Shaping a nanobody against a Reichenbachiella MPN domain protein

A glutamate sits on a helix of the target, an MPN domain-containing protein from Reichenbachiella, with a tyrosine, a methionine and a hydrophobic loop nearby. The starting nanobody meets its negative charge with two lysines. All structures and binding effects described here, however plausible, are computed rather than measured.

Target sequence: MSKKVIVDHEILASMHRHALADFPNECVGFFFGESAGEAKKVTEYTPLENSKVGDQRRRFEVDPKDYMAAEKYAIESKQELLGVYHSHPKHPAEPSVHDRAQALPFFSYIIASVSETAVQNTRSWQLNEQNEFEEEIITNE

Starting nanobody: QLQLVESGGGLVQAGGSMRLSCAASRNIDDILVGWHRQAPGKQRELVAKILDGYKLYADSVKGRFTISRDNTKNTVYLQMNSLKVEDTAVYYCAAKDLFELRRYWGQGTQVTVSS

Predicted starting complex, target first:
Amino acid sequence: MSKKVIVDHEILASMHRHALADFPNECVGFFFGESAGEAKKVTEYTPLENSKVGDQRRRFEVDPKDYMAAEKYAIESKQELLGVYHSHPKHPAEPSVHDRAQALPFFSYIIASVSETAVQNTRSWQLNEQNEFEEEIITNE
Amino acid sequence: QLQLVESGGGLVQAGGSMRLSCAASRNIDDILVGWHRQAPGKQRELVAKILDGYKLYADSVKGRFTISRDNTKNTVYLQMNSLKVEDTAVYYCAAKDLFELRRYWGQGTQVTVSS
């Protein structure tokens, strides 16, 4: 159960800037790289417009066409689409009911808990074989 | 609801060729389809995937395997050439419906490569 997500320092910092810039709305984006066993190495990210209609402060939604574009981009750049990052304004870095409803078992989900001025913490999650979220070890290098 | 049925597996000598088929129960336009394999005692790994003509291969099979699809037959193929003993595994077809955000697996077909 020692699944790991290794994120380049500049990429993690950029995700944090995106999260703070979108506050009080949830930010969302994709991250890319490669998998080796139980580890994922993140080498690129792309921010995305949050397409959720309504209260974006507690929910995000990715347009299906954005998933398709991300998968095509991953193929063209010889990378894997590894997962989705998003922020939780004034909420813990833990998957919500909404996050579970949208989760795909092959993605990692990086969640940054943010206030108006700061990122509180950042955690990473993946669904197990029982479709329950398990935390992954997230590190930067 | 999408059903995937793999066929074409079996026993083959090293250096030989084999083609796997994955028949889908409905239209696979806008569906990411891939082949995964699981050797005994190992985790399931991606072999190849295809979306709208975009194709990706695992390094271990590049130049030997070719993925293709025929949308009129709702079928994805994996042509496996220059087979090696280490290619021995159960091969699974997988599909991701990116609009409905659902993933489907076939039941698998055994490929055994003998020396």
């Amino acid at each position: 159960m020692s699944k790991k997500v290794i994120v380049d320092h500049e990429i993690l910092a950029s995700m944090h800037r995106h999260a703070l810039a979108d506050f009080p709305n949830e930010c969302v984006g994709f991250f890319f790289g490669e998998s080796a066993g139980e580890a994922k190495k993140v080498t690129e990210y792309t921010p995305l417009e949050n397409s959720k209609v309504g209260d974006q402060r507690r929910r995000f939604e990715v347009d299906p066409k954005d998933y398709m574009a991300a998968e095509k981009y991953a193929i063209e750049s010889k990378q894997e689409l590894l997962g989705v990052y998003h922020s939780h304004p004034k909420h813990p870095a833990e998957p919500s009911v909404h996050d579970r409803a949208q989760a795909l078992p092959f993605f990692s989900y990086i969640i940054a808990s943010v206030s108006e001025t700061a990122v509180q913490n950042t955690r990473s999650w993946q669904l197990n074989e029982q479709n329950e979220f398990e935390e992954e070890i997230i590190t930067n290098e | 609801q999408l059903q995937l049925v793999e066929s074409g597996g079996g026993l083959v000598q090293a250096g030989g060729s084999m083609r796997l088929s994955c028949a889908a129960s409905r239209n696979i336009d806008d569906i990411l389809v891939g082949w995964h394999r699981q050797a005994p005692g190992k985790q399931r790994e991606l072999v190849a995937k295809i979306l709208d003509g975009y194709k990706l291969y695992a390094d271990s099979v590049k130049g030997r395997f070719t993925i293709s699809r025929d949308n009129t037959k709702n079928t994805v193929y994996l042509q496996m050439n220059s087979l090696k003993v280490e290619d021995t595994a159960v091969y699974y077809c997988a599909a991701k419906d990116l609009f409905e955000l659902r993933r489907y697996w076939g039941q698998g077909t055994q490929v055994t490569v003998s020396s």

Numbering is sequential along each chain, with no antibody scheme, and makes the target's glutamate E71. Every swap is made in the binder and compared with the baseline, the best design so far.

1. L56→N replaces a CDR2 leucine that only grazes target I75, K78 and Q79. Following this swap, the complex shows impaired predicted binding, and leucine stays. The variant cannot be placed reliably on the target. Even a glancing nonpolar contact may suit this edge better than an amide, which is costly to take out of water.

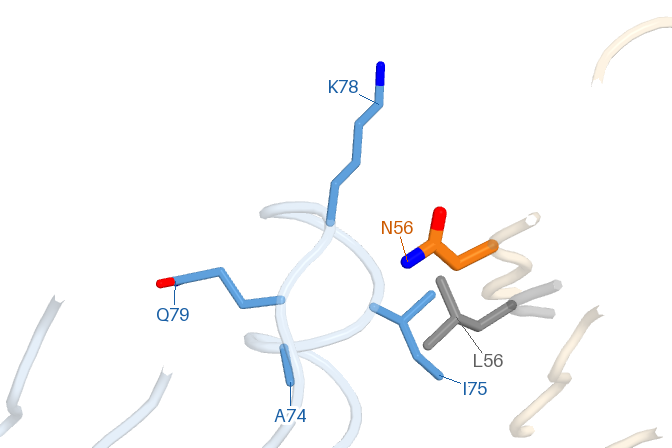
L56→N, with the old side chain in gray, the new one in orange, and target A74, I75, K78 and Q79 in blue. Dashes in these pictures mark polar contacts in a single prediction; the description keeps to bonds found in a majority of the models.

2. L32→Y enlarges a CDR1 leucine that rests against target E71. With tyrosine in place, the binder is expected to bind worse, so the baseline stands. No dependable bound structure emerges, perhaps because the ring crowds the glutamate and its lysine partners.

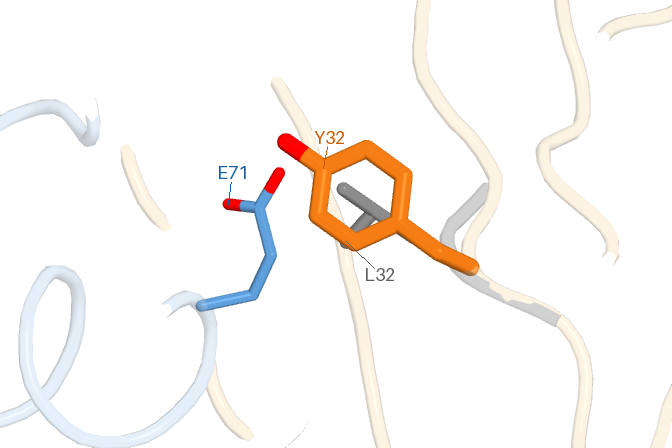
L32→Y beside target E71.

3. D52→S changes a CDR2 aspartate that lies against target K72 and forms a salt bridge with it. Under this swap, predicted binding is worse, and aspartate is retained. The new contacts are uncertain, but a neutral serine cannot replace the charge pair, which is the likely cost.

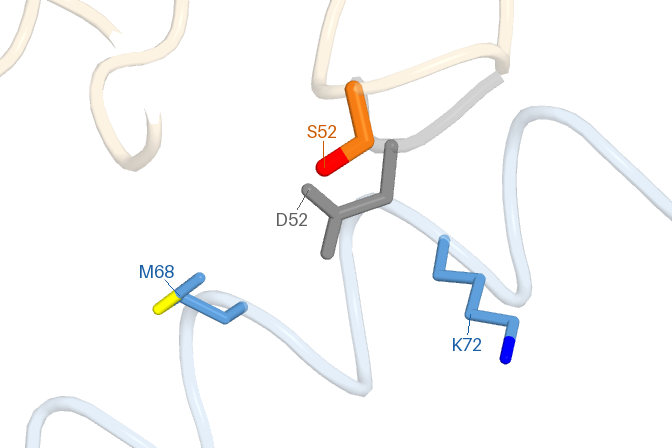
D52→S with target M68 and K72.

4. L101→V shortens a CDR3 leucine touching target Y67 and L104. Computed binding moves downward, and the swap is dropped. The binding geometry is unresolved; valine, shorter and branched next to the backbone, may fail to reach this hydrophobic patch.

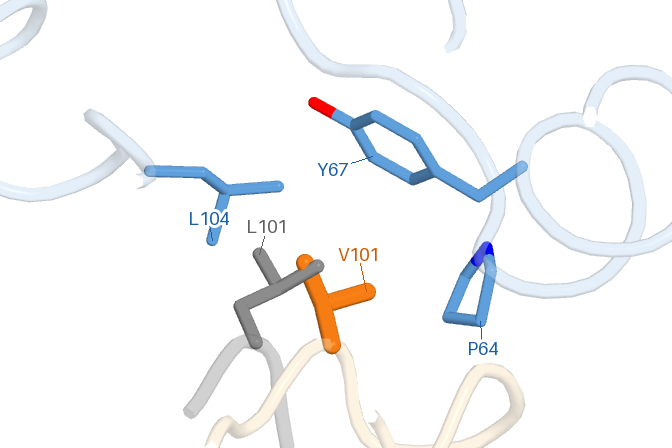
L101→V with target P64, Y67 and L104.

5. R102→Y replaces a CDR3 arginine that just brushes target L104. If tyrosine is introduced, the predicted verdict is impairment, so arginine remains. The variant has no trustworthy placement, and so faint an original contact does not explain the loss.

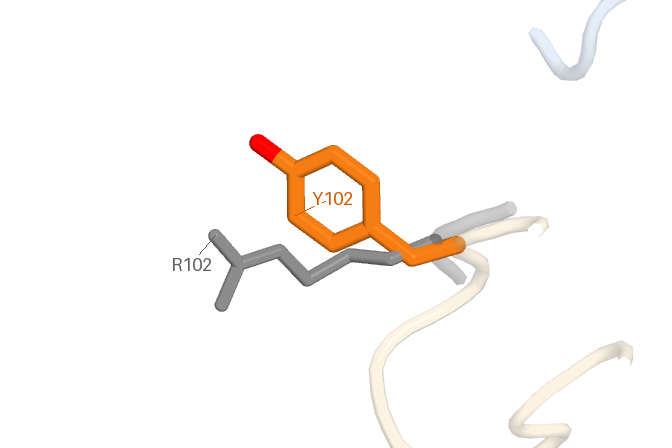
R102→Y, with no target residue near enough to draw.

6. Y54→A removes a CDR2 ring that lies across target K72, I75 and E76 and hydrogen-bonds to E76. With alanine, the binder is predicted to bind more tightly, and this variant becomes the baseline. A54 touches only target I75. The lost contacts do not explain the gain, though the bulky ring may have kept the surrounding loop from settling against the helix.

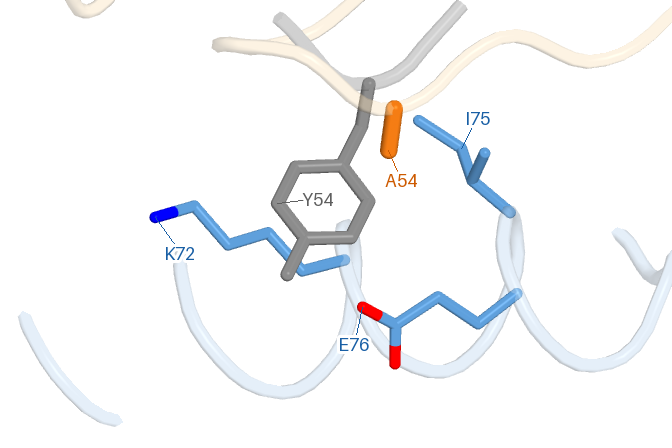
Y54→A with target K72, I75 and E76.

7. R102→I alters the CDR3 arginine that, in this baseline, makes no consistent contact with the target. Following the swap, modelled binding is impaired, and the baseline holds. No clear bound arrangement appears. Since tyrosine and isoleucine both fare worse, arginine may help indirectly, through its charge or the shape of the loop.

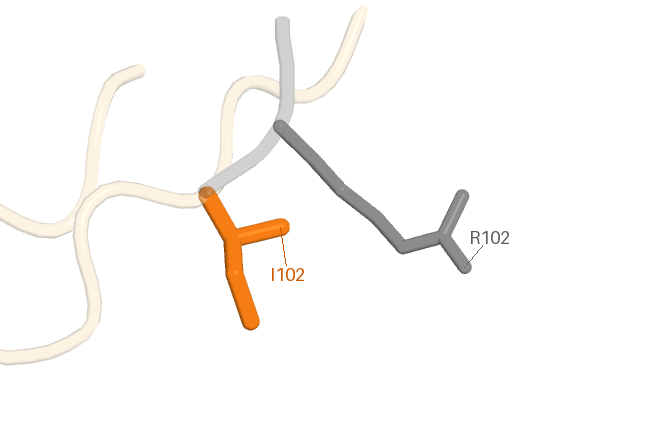
R102→I, with no target residue within drawing distance.

8. F99→Y adds a hydroxyl to a CDR3 ring that sits on target P64 and M68. With it in place, the binder is expected to bind about as well, and the baseline keeps phenylalanine. Y99 touches the same residues, suggesting that the ring does the work and the hydroxyl is merely tolerated.

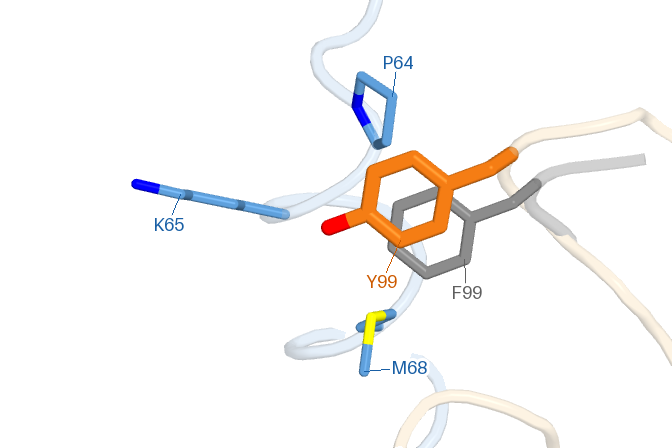
F99→Y with target P64, K65 and M68.

9. K96→Y replaces a CDR3 lysine that forms a salt bridge with target E71 and leans on target F106. Under this swap, computed binding is worse, and lysine stays. The variant's contacts cannot be assigned with confidence. A ring could in principle meet the phenylalanine, but it offers the glutamate no positive charge.

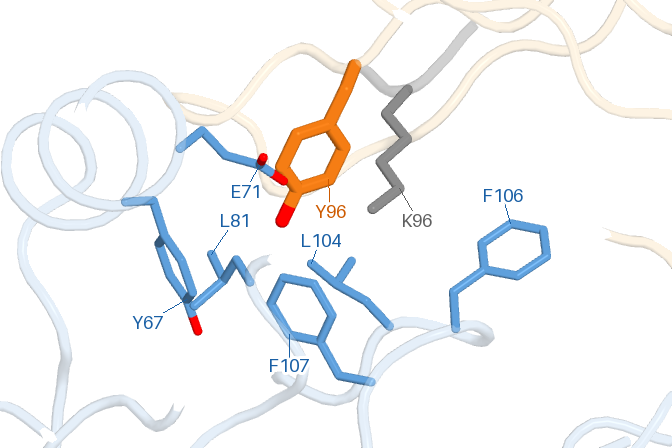
K96→Y with target Y67, E71, L104, F106 and F107.

10. K96→R exchanges the same lysine, partner to target E71 and F106, for another positive residue. The predicted direction is downward, so the swap is set aside. Again the complex is poorly defined. Charge alone seems insufficient: arginine and tyrosine both end in broad, flat groups, where the site may need lysine's slender chain and compact amine.

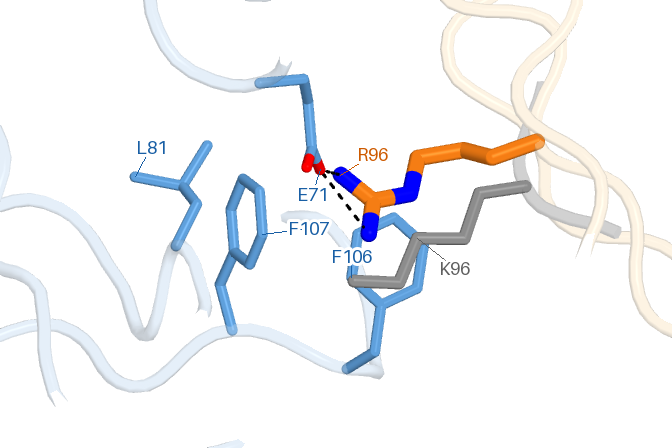
K96→R with target E71, L81, F106 and F107.

11. L51→I moves the branch point of a CDR2 leucine that now contacts target E71 and K72. If isoleucine is introduced, the forecast is weaker binding, and leucine is kept. No reliable fit is found. Because the two residues match in size, shape is the probable cause, with branching near the backbone fitting poorly here.

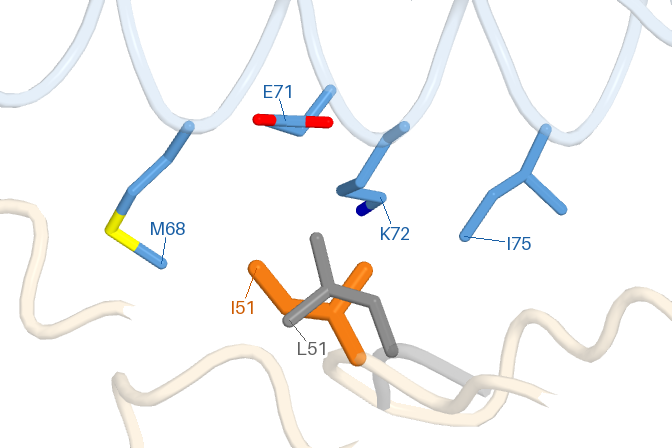
L51→I with target M68, E71, K72 and I75.

12. L98→Y replaces a CDR3 leucine nestled against target Y67, M68, E71 and F106. With tyrosine, the binder is predicted to bind far more tightly, and the new baseline carries both A54 and Y98. The ring gives up target M68, keeps the other contacts, reaches target L104 and F107, and hydrogen-bonds to E71. Binder L56 also settles onto target I75. Tyrosine probably suits this mixed pocket because its ring spans helix and hydrophobic loop while its hydroxyl can pair with the glutamate.

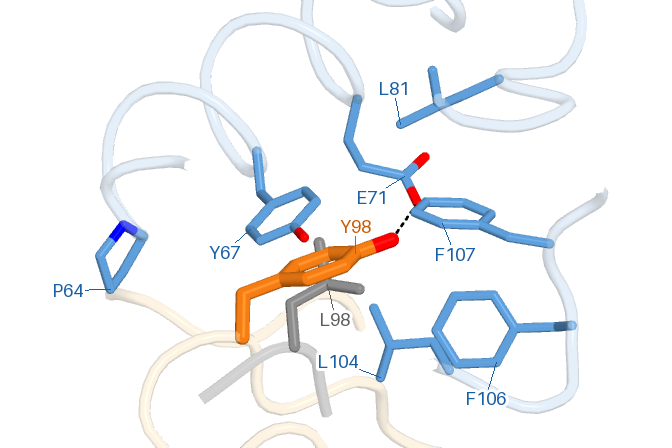
L98→Y with target Y67, E71, L104, F106 and F107.

13. L101→E puts a negative charge in place of the CDR3 leucine that now rests on target L104. Following this swap, the complex shows weaker predicted binding, and the baseline is unchanged. E101 still touches L104, while binder A54 gains target K72 and binder Y98 gains target P64. These additions apparently do not repay the cost of a carboxylate against a nonpolar side chain.

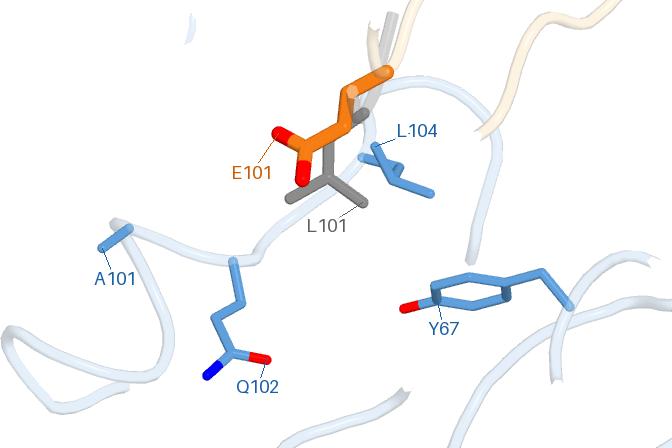
L101→E with target Y67, A101, Q102 and L104.

14. Y98→V removes the ring that contacts target Y67, E71, L104, F106 and F107 and hydrogen-bonds to E71. With valine in place, the binder is expected to bind far worse, so tyrosine stays. No credible bound structure results. Valine is presumably too short to span the pocket, and its side chain cannot form a hydrogen bond.

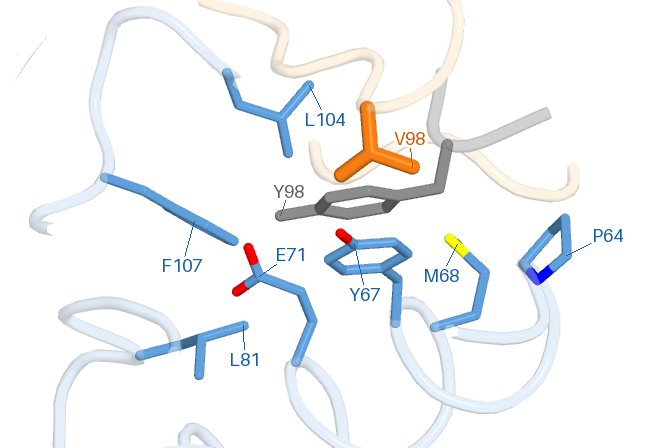
Y98→V with target Y67, M68, E71, L104 and F107.

15. L101→P substitutes proline for the leucine on target L104. Under this swap, modelled binding is worse, and leucine remains. P101 keeps that contact, and binder A54 and Y98 again pick up target K72 and P64, respectively, so the contacts alone do not explain the decline. Proline may strain the loop; taken with valine and glutamate, it suggests a preference for leucine's length, flexibility and nonpolar tip.

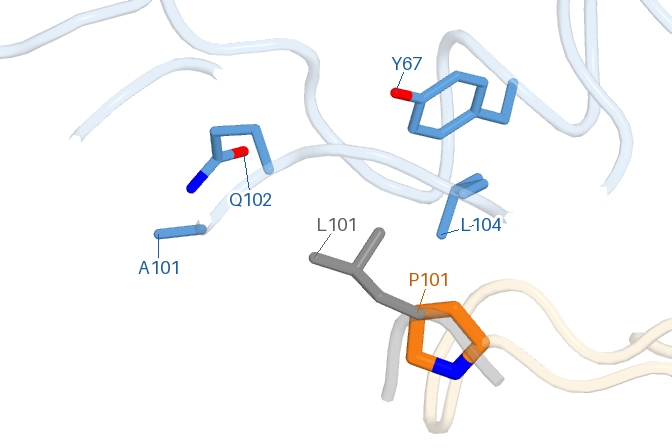
L101→P with target Y67, A101, Q102 and L104.

16. Y98→I puts an aliphatic side chain where tyrosine links target Y67 and E71 to target L104, F106 and F107. Computed binding moves sharply downward, and the swap is not kept. I98 touches only target Y67 and F106, and the hydrogen bond is gone. Leucine, valine and isoleucine all trail tyrosine, implying that hydrophobicity alone is not enough, although no variant separates the ring's contribution from the hydroxyl's.

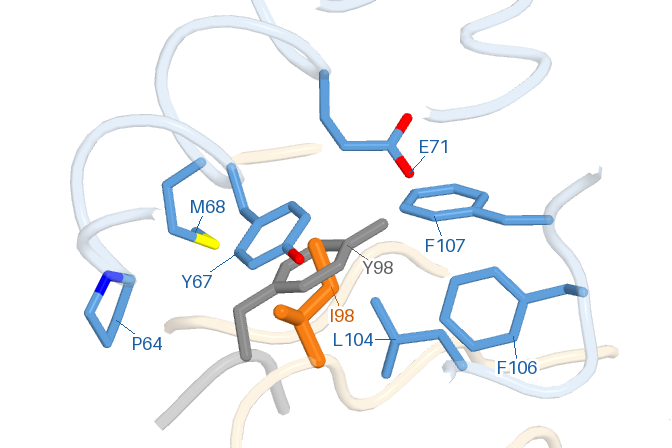
Y98→I with target Y67, E71, L104, F106 and F107.

The best design overall carries Y54→A and L98→Y. Its interface is modelled with confidence, and it is predicted to bind far better than the starting nanobody.

Final nanobody: QLQLVESGGGLVQAGGSMRLSCAASRNIDDILVGWHRQAPGKQRELVAKILDGAKLYADSVKGRFTISRDNTKNTVYLQMNSLKVEDTAVYYCAAKDYFELRRYWGQGTQVTVSS

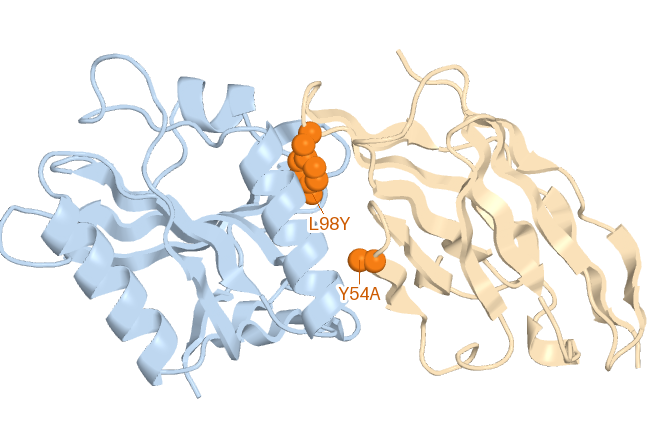
The whole final complex, with the target in pale blue, the binder in pale orange, and the changed side chains A54 and Y98 as orange spheres.

The predictions favor a binder built around target E71, with salt bridges from binder K49 and K96, a leucine alongside at 32, and above all a tyrosine at 98 that also reaches the target's hydrophobic loop. Along the helix, they favor leucine at 51, aspartate at 52 opposite target K72, and a small alanine at 54 with leucine at 56 against target I75. In CDR3, phenylalanine or tyrosine at 99 serves target P64, leucine at 101 suits target L104, and arginine is preferred at 102 despite lacking a steady partner. They disfavor tyrosine at 32 or 54, broad end groups at 96, branching near the backbone at 51, 98 or 101, a polar amide at 56, and glutamate or proline at 101.